A nanobody against a RelE/ParE family toxin

The surface that the nanobody covers centres on a strand near the toxin's N terminus, with helices on one side and further strands on the other. It mixes exposed backbone and hydrophobic side chains with a rim of charged ones. The target is a RelE/ParE family toxin from a type II toxin-antitoxin system of Bacteroidota.

Target sequence: MKRYTVVVSQTAERELSKLPARTVERIINVLKSLEQNPRPVSCRKLKGYKNLWRFRIGDYRVIYSIDDIILLVDVREAGHRKDIYNKL

Starting nanobody: QVQLQESGGGLVQPGGSLRLSCIASGRTDEIYIMGWFRQVPGKERTFVSGITRILGSTYYVNSVKGRFTISRDRAKNTVYLQMNSLKPEDTAVYYCAAFDPSLRLYYWGQGTQVTVSS

Predicted complex (target, then binder):
Amino acid sequence: MKRYTVVVSQTAERELSKLPARTVERIINVLKSLEQNPRPVSCRKLKGYKNLWRFRIGDYRVIYSIDDIILLVDVREAGHRKDIYNKL
Amino acid sequence: QVQLQESGGGLVQPGGSLRLSCIASGRTDEIYIMGWFRQVPGKERTFVSGITRILGSTYYVNSVKGRFTISRDRAKNTVYLQMNSLKPEDTAVYYCAAFDPSLRLYYWGQGTQVTVSS
């Protein structure tokens, strides 16, 4: 079983710092689980984008990419659903 | 740019312990992973251990699992490698490394010699 390295971009880190602490804790737990399975049943691949995926926690969304060759998950954005879809 | 400064190497008997330290300075907000590689003369550098900046997830090469522990002090931008139950095959120059996977760019320290010998 392969283990992925999950990194958080500077943009996503800054966005996480603005979210409620309880929501961040839940997001962090999911991010750690992506090390074992980067494509959980609760995630969705984003149409119209090259290799972007998302999961949600309440009204918040987290966007990430997967590179299966180097086993890397790169967390690109995190925020309220209204803000995330407008930026994409 | 990131500068890395290592310390803690030395000579130790088999079964002994050493603790390596690496202090990062400069533009450290661009570094997503820090860790350790090692090199025996005439061979390439090989991965030993790494830790991610935000999640704090730790990674080890199989030959050191259970003996080495990587940790960090985020306030001091410092990464540590606690090396226990040292074996002669652990003898190498140990390099602190920082990696930005987006740019595929490594920053390296100067290296610190670890020698395990009776």
């Amino acid at each position: 079983m392969k283990r992925y390295t999950v990194v958080v971009s500077q943009t996503a880190e800054r966005e996480l710092s603005k979210l409620p602490a309880r929501t961040v804790e839940r997001i962090i737990n999911v991010l750690k689980s992506l090390e074992q399975n980067p494509r959980p049943v609760s995630c969705r691949k984003l149409k119209g984008y090259k290799n972007l995926w998302r999961f949600r926690i309440g009204d918040y969304r987290v966007i990430y990419s997967i590179d299966d060759i180097i086993l890397l998950v790169d967390v690109r954005e995190a925020g309220h659903r209204k803000d995330i879809y407008n930026k994409l | 740019q990131v500068q890395l400064q290592e310390s803690g190497g030395g000579l130790v008997q088999p079964g002994g312990s050493l603790r390596l330290s690496c202090i990062a300075s400069g533009r450290t907000d661009e570094i997503y992973i820090m860790g350790w590689f090692r090199q025996v003369p005439g061979k390439e550098r090989t991965f030993v251990s790494g830790i991610t900046r935000i999640l704090g997830s730790t990674y080890y090469v199989n030959s050191v699992k259970g003996r080495f522990t990587i940790s960090r002090d985020r306030a001091k931008n410092t990464v540590y490698l606690q090396m226990n139950s040292l074996k002669p095959e652990d003898t190498a120059v140990y390099y602190c490394a920082a990696f930005d996977p987006s740019l595929r760019l490594y920053y390296w320290g100067q290296g610190t010699q670890v020698t395990v010998s009776s």

Residues are numbered sequentially along each chain, not by an antibody scheme. Every structure and every effect on binding described here comes from computation, not experiment.

At the start, the binder's CDR1 lies along the target's Thr5, Val7, Ser9 and Gln10. CDR2 spans from the target's Arg3 to the helical residues Glu13, Ile28, Leu31 and Glu35, and CDR3 reaches Leu72. Each mutant is built on and compared with the template, the best design so far. Changed positions always belong to the binder, and the residues they touch to the target.

The first mutant combines Y32N in CDR1 with I54S in CDR2. Tyr32 rests on Val7 and Ser9, and Ile54 on Val8 and Glu13. Computed binding goes down. Asn32 retains only Val7, while Ser54 keeps both neighbours and adds a hydrogen bond to Glu13. That bond may be poor compensation for lost hydrophobic bulk, although the pair alone cannot assign the cost.

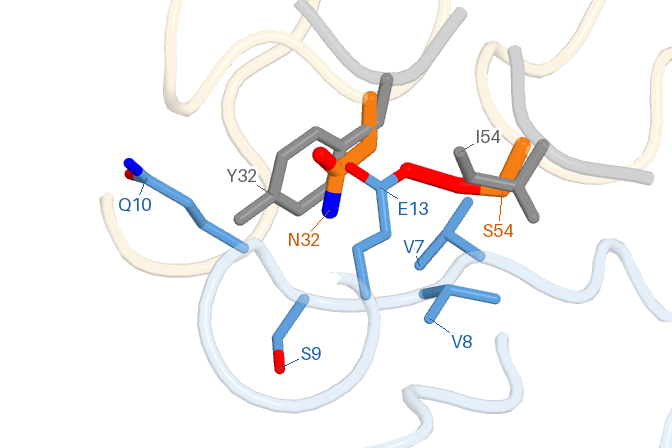
Y32N and I54S near target Val7, Val8, Ser9 and Glu13, with old side chains gray, new ones orange and target residues blue. Only one of the repeated predictions is pictured each time, with dashes for its possible hydrogen bonds; the text goes by what most predictions agree on, which may be fewer bonds.

Y32N is next made alone, again removing the ring that lies on Val7 and Ser9. Computed binding goes up, and this mutant becomes the template. Asn32 stays against Val7, and in CDR3 Arg104 gains contact with Ile70 as Pro101 eases off Leu72. The smaller side chain may let the loops settle differently. The comparison also points to I54S as the earlier liability.

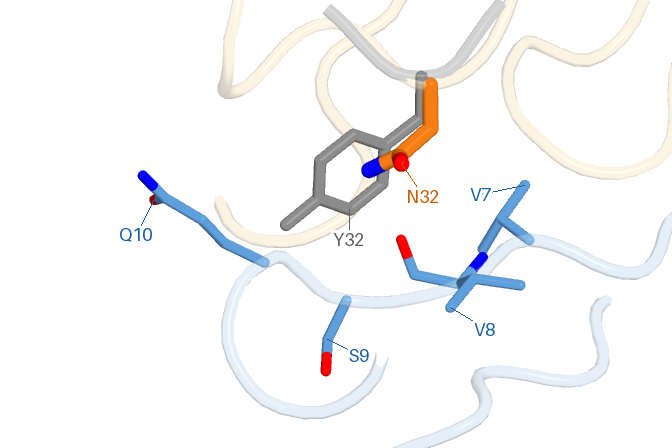
Y32N beside target Val7, Val8, Ser9 and Gln10.

S57N and Y59W enlarge two CDR2 residues. Ser57 hydrogen-bonds to Glu35, while Tyr59 lies against Arg3 and Thr5 and hydrogen-bonds to the backbone of Tyr4. Computed binding falls sharply, and the mutant cannot be placed reliably on the toxin. Either larger side chain might disrupt these closely spaced polar contacts.

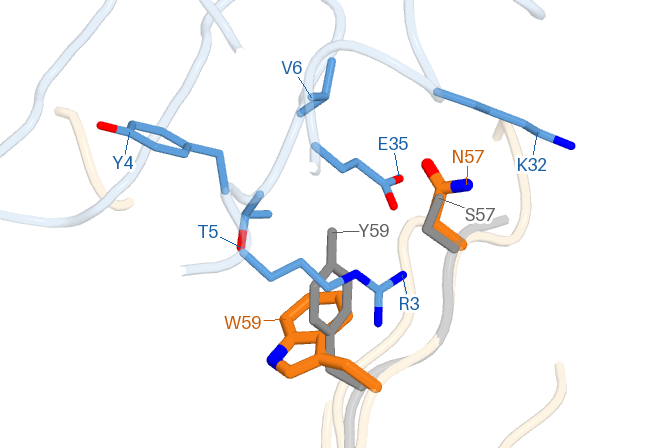
Y59W and S57N, overlaid on the template's pose, near target Arg3, Tyr4, Thr5 and Glu35.

E30T and P101Y alter residues with only light contacts, Glu30 with Gln10 and Pro101 with Val7 and Leu72. The pair lowers computed binding. Thr30 remains peripheral and Tyr101 packs against Leu72, but Arg104 loses both a salt bridge to Asp67 and its contact with Ile70. The large ring plausibly displaces the rest of CDR3.

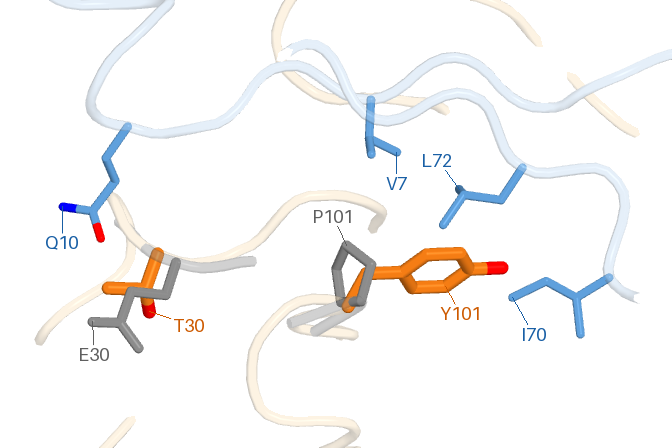
P101Y and E30T with target Val7, Gln10, Ile70 and Leu72.

D29Y replaces the CDR1 aspartate that hydrogen-bonds to Gln10. Computed binding is essentially unchanged, so the template stays. Tyr29 leans on Gln10 instead, which suggests that the hydrogen bond is dispensable.

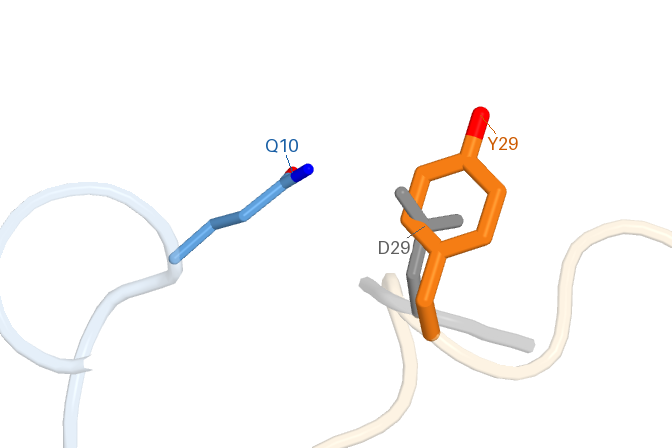
D29Y beside target Gln10.

D29S shortens the same partner of Gln10, and I54F puts a ring in place of the isoleucine on Val8 and Glu13. Computed binding rises, and both changes enter the template. Ser29 only grazes Gln10, whereas Phe54 keeps the old contacts and extends to Leu16 and Ile28. Filling this hydrophobic patch between strand and helices is the likely benefit, though I54F is not tested alone.

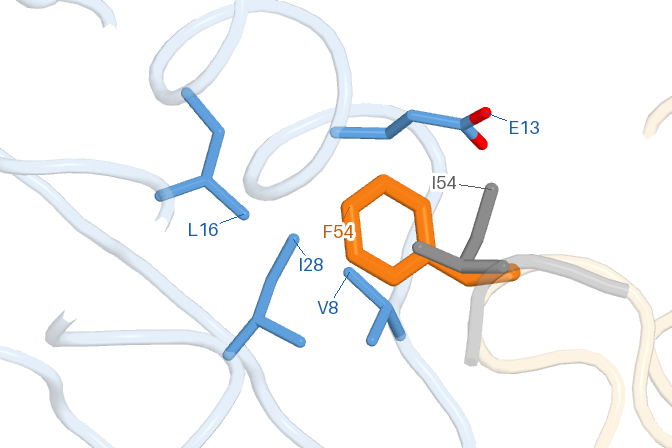
I54F among target Val8, Glu13, Leu16 and Ile28.

L55W is paired with R104N. In the template, Leu55 sits against Val6, Leu31 and Lys32, and Arg104 forms its salt bridge with Asp67 and touches Ile70. A steep drop in computed binding follows, with no dependable model of the complex. Tryptophan may be too large for the leucine's niche, and asparagine cannot form a salt bridge; either could be responsible.

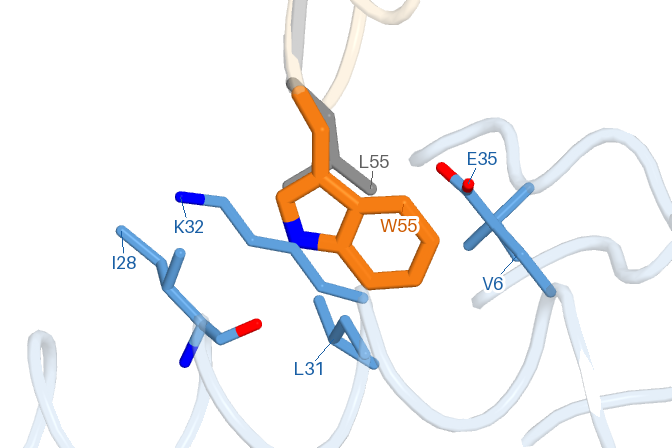
L55W, overlaid on the template's pose, with target Val6, Ile28, Leu31 and Lys32.

Y59L removes the ring that covers Arg3 and Thr5, along with the hydrogen bond to the Tyr4 backbone. Computed binding goes down. Leu59 just brushes Thr5, and the binder's Ile33 also loses its packing there. Hydrophobicity alone seems insufficient at a position that uses tyrosine's flat face and polar tip.

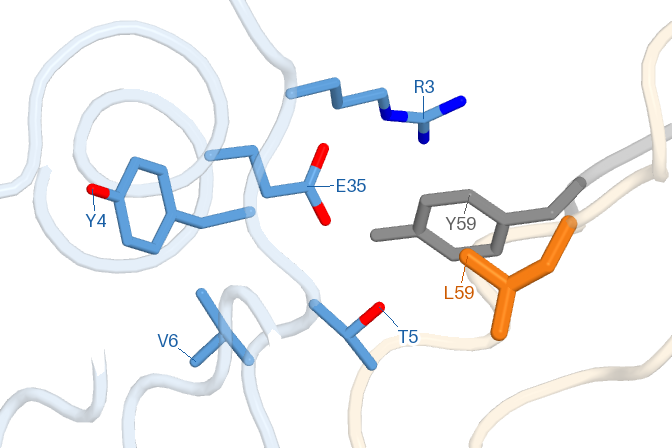
Y59L near target Arg3, Tyr4 and Thr5.

T52I changes a CDR2 threonine that makes only glancing contact with Thr5 and Val6. Computed binding drops a long way. Ile52 packs on Thr5 and Val7, while the binder's Leu55 loses Lys32. The added contact is evidently no advantage, perhaps because threonine's compact, polar side chain helps the loop sit correctly against the strand.

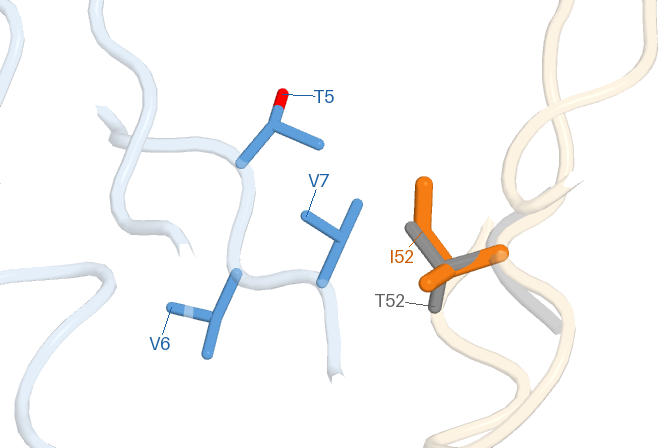
T52I against target Thr5, Val6 and Val7.

F54M and L55F change neighbouring hydrophobic residues, the first touching Val8, Glu13, Leu16 and Ile28, the second Val6, Leu31 and Lys32. Computed binding is far lower, and the binder's placement becomes uncertain. Both new residues are also hydrophobic, so shape probably matters here, although their effects cannot be separated.

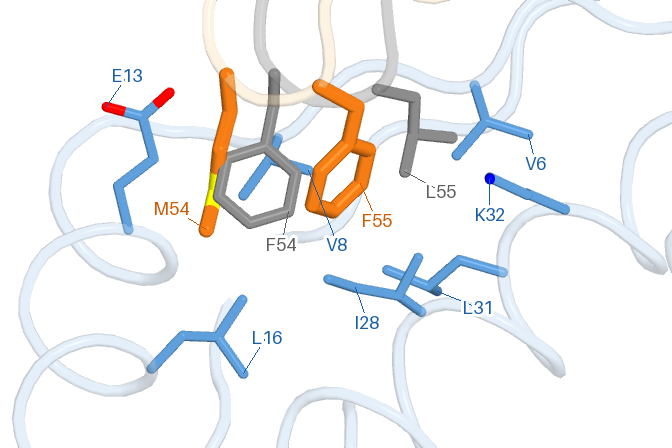
F54M and L55F with target Val6, Val8, Leu16, Ile28 and Leu31.

F54Y adds a hydroxyl to the ring lying among Val8, Glu13, Leu16 and Ile28. Computed binding holds steady, and the template keeps phenylalanine. Tyr54 makes the same contacts, though the binder's Leu55 slips off Lys32. The ring appears to be what counts, with the hydroxyl merely tolerated.

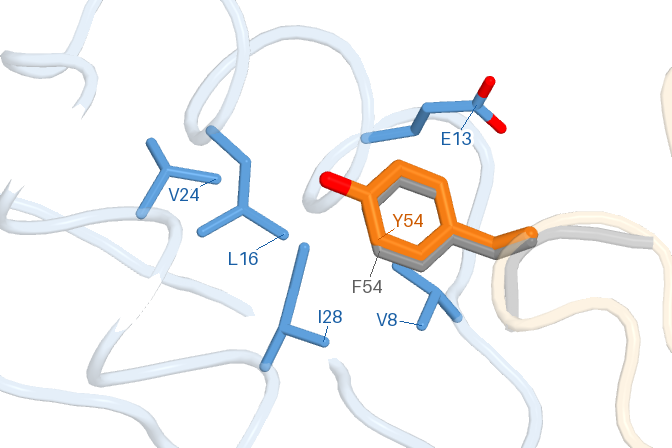
F54Y among target Val8, Glu13, Leu16, Val24 and Ile28.

T52V removes the hydroxyl of the threonine skirting Thr5 and Val6, while L55Y replaces the leucine on Val6, Leu31 and Lys32. Together they send computed binding far down and leave no trustworthy pose. Every aromatic tried at position 55 has accompanied such a loss, suggesting limited room, but always alongside another change.

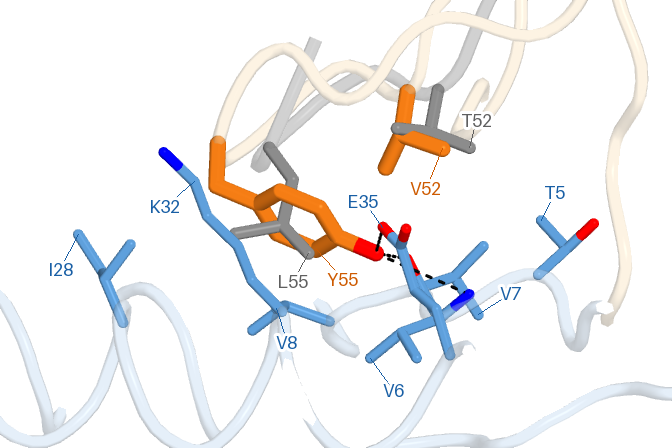
L55Y and T52V, overlaid on the template's pose, near target Thr5, Val6, Ile28 and Lys32.

T52S trims that same lightly touching threonine, and Y59K replaces the tyrosine engaging Arg3, Tyr4 and Thr5. Computed binding again falls steeply. Ser52 keeps the faint contacts, and Lys59 hydrogen-bonds to Thr5 and the backbone of Arg3. These bonds apparently do not replace the ring, and a positive charge near Arg3 or the missing methyl at position 52 may add to the cost.

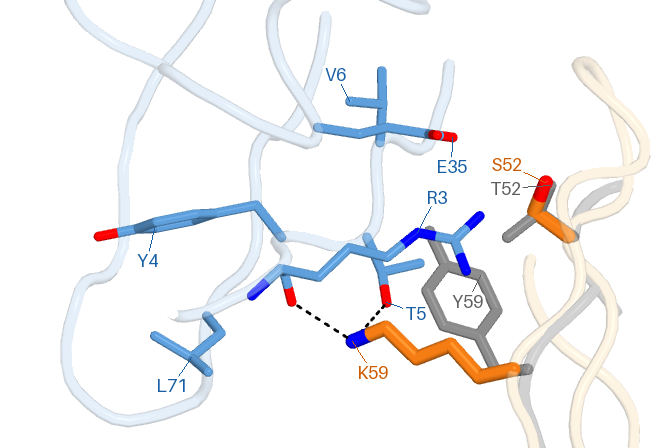
Y59K and T52S near target Arg3, Tyr4, Thr5 and Val6.

I33V shortens the CDR1 residue packed against Thr5 and Val7, and T52L enlarges the one beside Thr5 and Val6. The result is a large decrease in computed binding. Val33 scarcely reaches its former partners, Leu52 presses on Thr5, and the binder's Leu55 loses Lys32. Looser packing at position 33 may compound a poor fit at position 52.

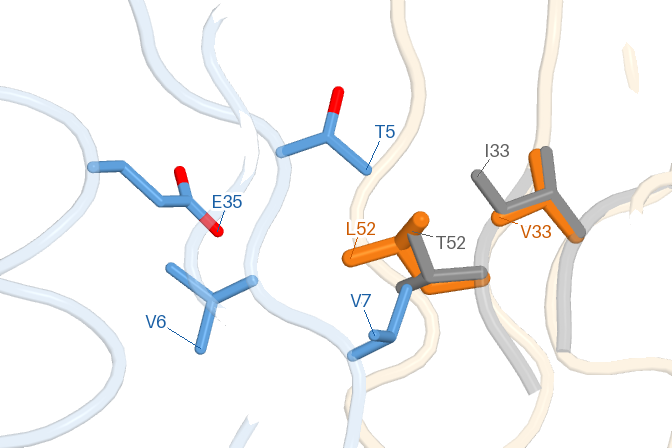
T52L and I33V along target Thr5, Val6 and Val7.

P101V and L103R both lie in CDR3, where Pro101 now rests on Val7 and Leu103 has no lasting contact with the toxin. Computed binding goes up, making this the new template. Val101 touches Val7, Leu72 and Asp74, while Arg103 finds no stable partner and the binder's Arg74 loses a salt bridge to Glu13. The gain could come from valine's packing, from freeing the backbone of proline, or from replacing an unengaged leucine with a polar residue.

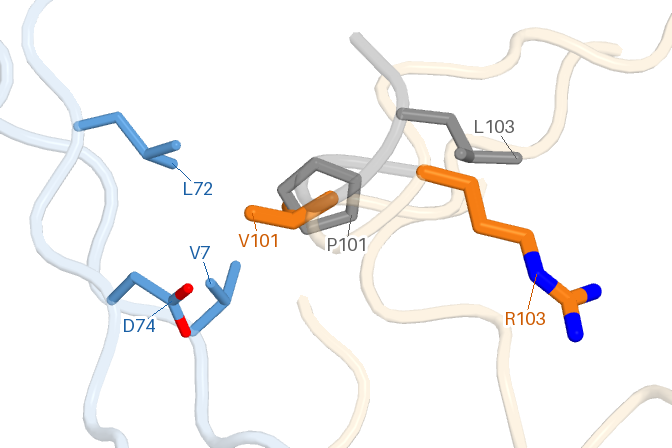
P101V and L103R with target Val7, Leu72 and Asp74.

R53K alters the CDR2 residue that forms a salt bridge with Glu13, and Y59D replaces the tyrosine on Arg3, Tyr4 and Thr5. Computed binding declines. Lys53 preserves the bridge and Asp59 forms one with Arg3, but the tyrosine's contacts disappear and the binder's Ile33 leaves Thr5. As with Y59L, losing the ring is the likelier cause, even with a complementary charge in its place.

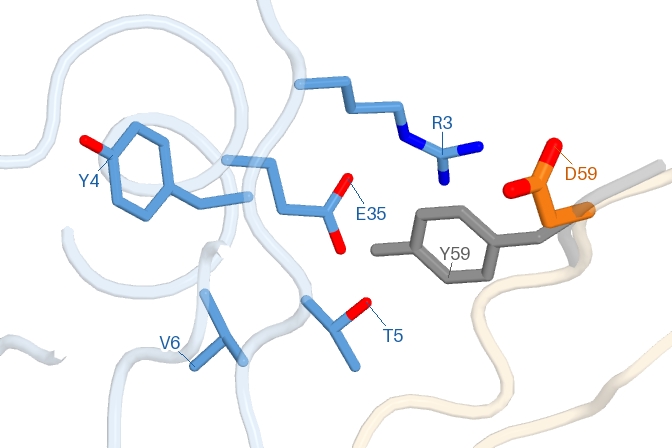
Y59D near target Arg3, Tyr4 and Thr5.

E30I makes a hydrophobic residue of the glutamate that grazes Gln10. There is no appreciable shift in computed binding, and the change is not kept. Ile30 is equally distant, so its chemistry probably has little to act on.

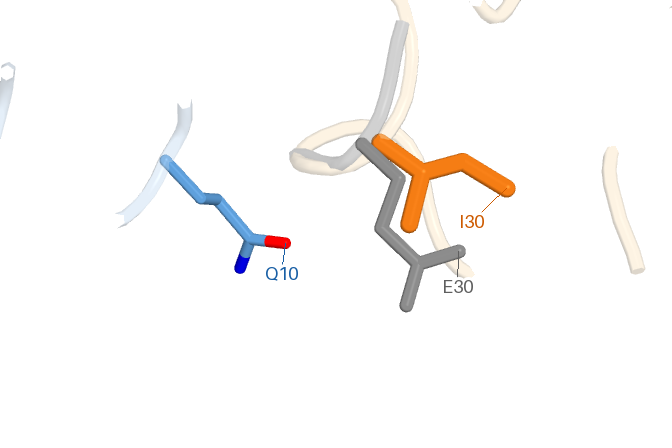
E30I beside target Gln10.

V101A cuts back the side chain lying on Val7, Leu72 and Asp74. Computed binding stays level, and valine is retained. Ala101 touches these residues only lightly, while the binder's Arg104 regains Ile70. Unless that contact compensates, valine's packing is unlikely to explain the earlier gain by itself.

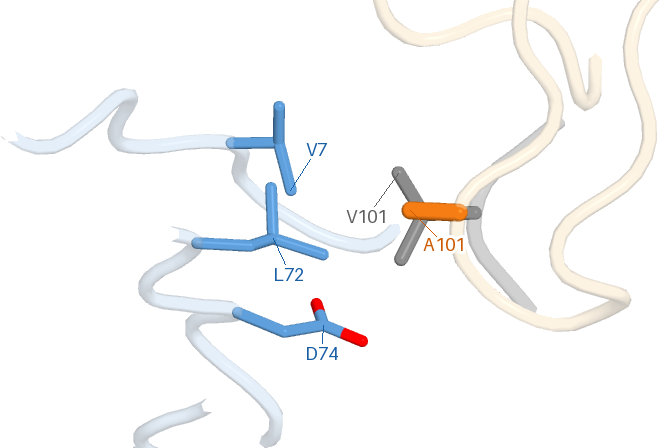
V101A with target Val7, Leu72 and Asp74.

S29R and E30Q add a positive charge and remove a negative one at the positions that skim Gln10. Computed binding hardly moves, and the template stands. Neither new residue engages Gln10 more closely, consistent with a permissive edge of the interface.

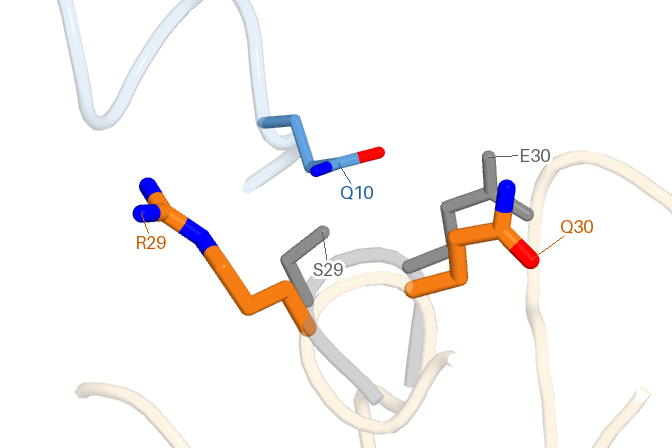
S29R and E30Q beside target Gln10.

The best design overall is therefore the template carrying D29S, Y32N, I54F, P101V and L103R. Its computed binding is far above that of the starting nanobody, and its interface is predicted with confidence.

Final nanobody: QVQLQESGGGLVQPGGSLRLSCIASGRTSEINIMGWFRQVPGKERTFVSGITRFLGSTYYVNSVKGRFTISRDRAKNTVYLQMNSLKPEDTAVYYCAAFDVSRRLYYWGQGTQVTVSS

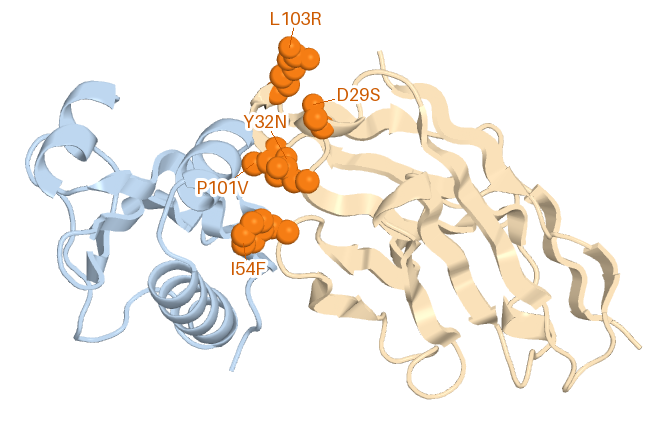
The final complex, with the target pale blue, the binder pale orange and side chains that differ from the start as orange spheres.

The predictions favor a binder whose CDR2 carries the interface. Position 54 suits phenylalanine or tyrosine, reaching the target's Val8, Leu16 and Ile28, and position 55 a leucine against Val6, Leu31 and Lys32. Tyr59 covers the target's Arg3 and Thr5 and bonds to the Tyr4 backbone, and Thr52 is best left alone despite its slight contact. Around these, the binder's Arg53 pairs with Glu13, Ser57 with Glu35, Thr58 through a backbone hydrogen bond with Arg3, and Arg104 with Asp67, though none is tested in isolation.

Along the target's strand, the predictions favor Ile33 on Thr5 and Val7, and asparagine over tyrosine at position 32, where the final model shows a hydrogen bond to the Val8 backbone. Position 101 accepts a small hydrophobic residue, and positions 29 and 30 tolerate varied chemistry. They argue against serine at 54, a larger hydrophobic residue at 52 and replacement of Tyr59 and, less certainly because the changes are paired, against aromatic rings at 55 or 101.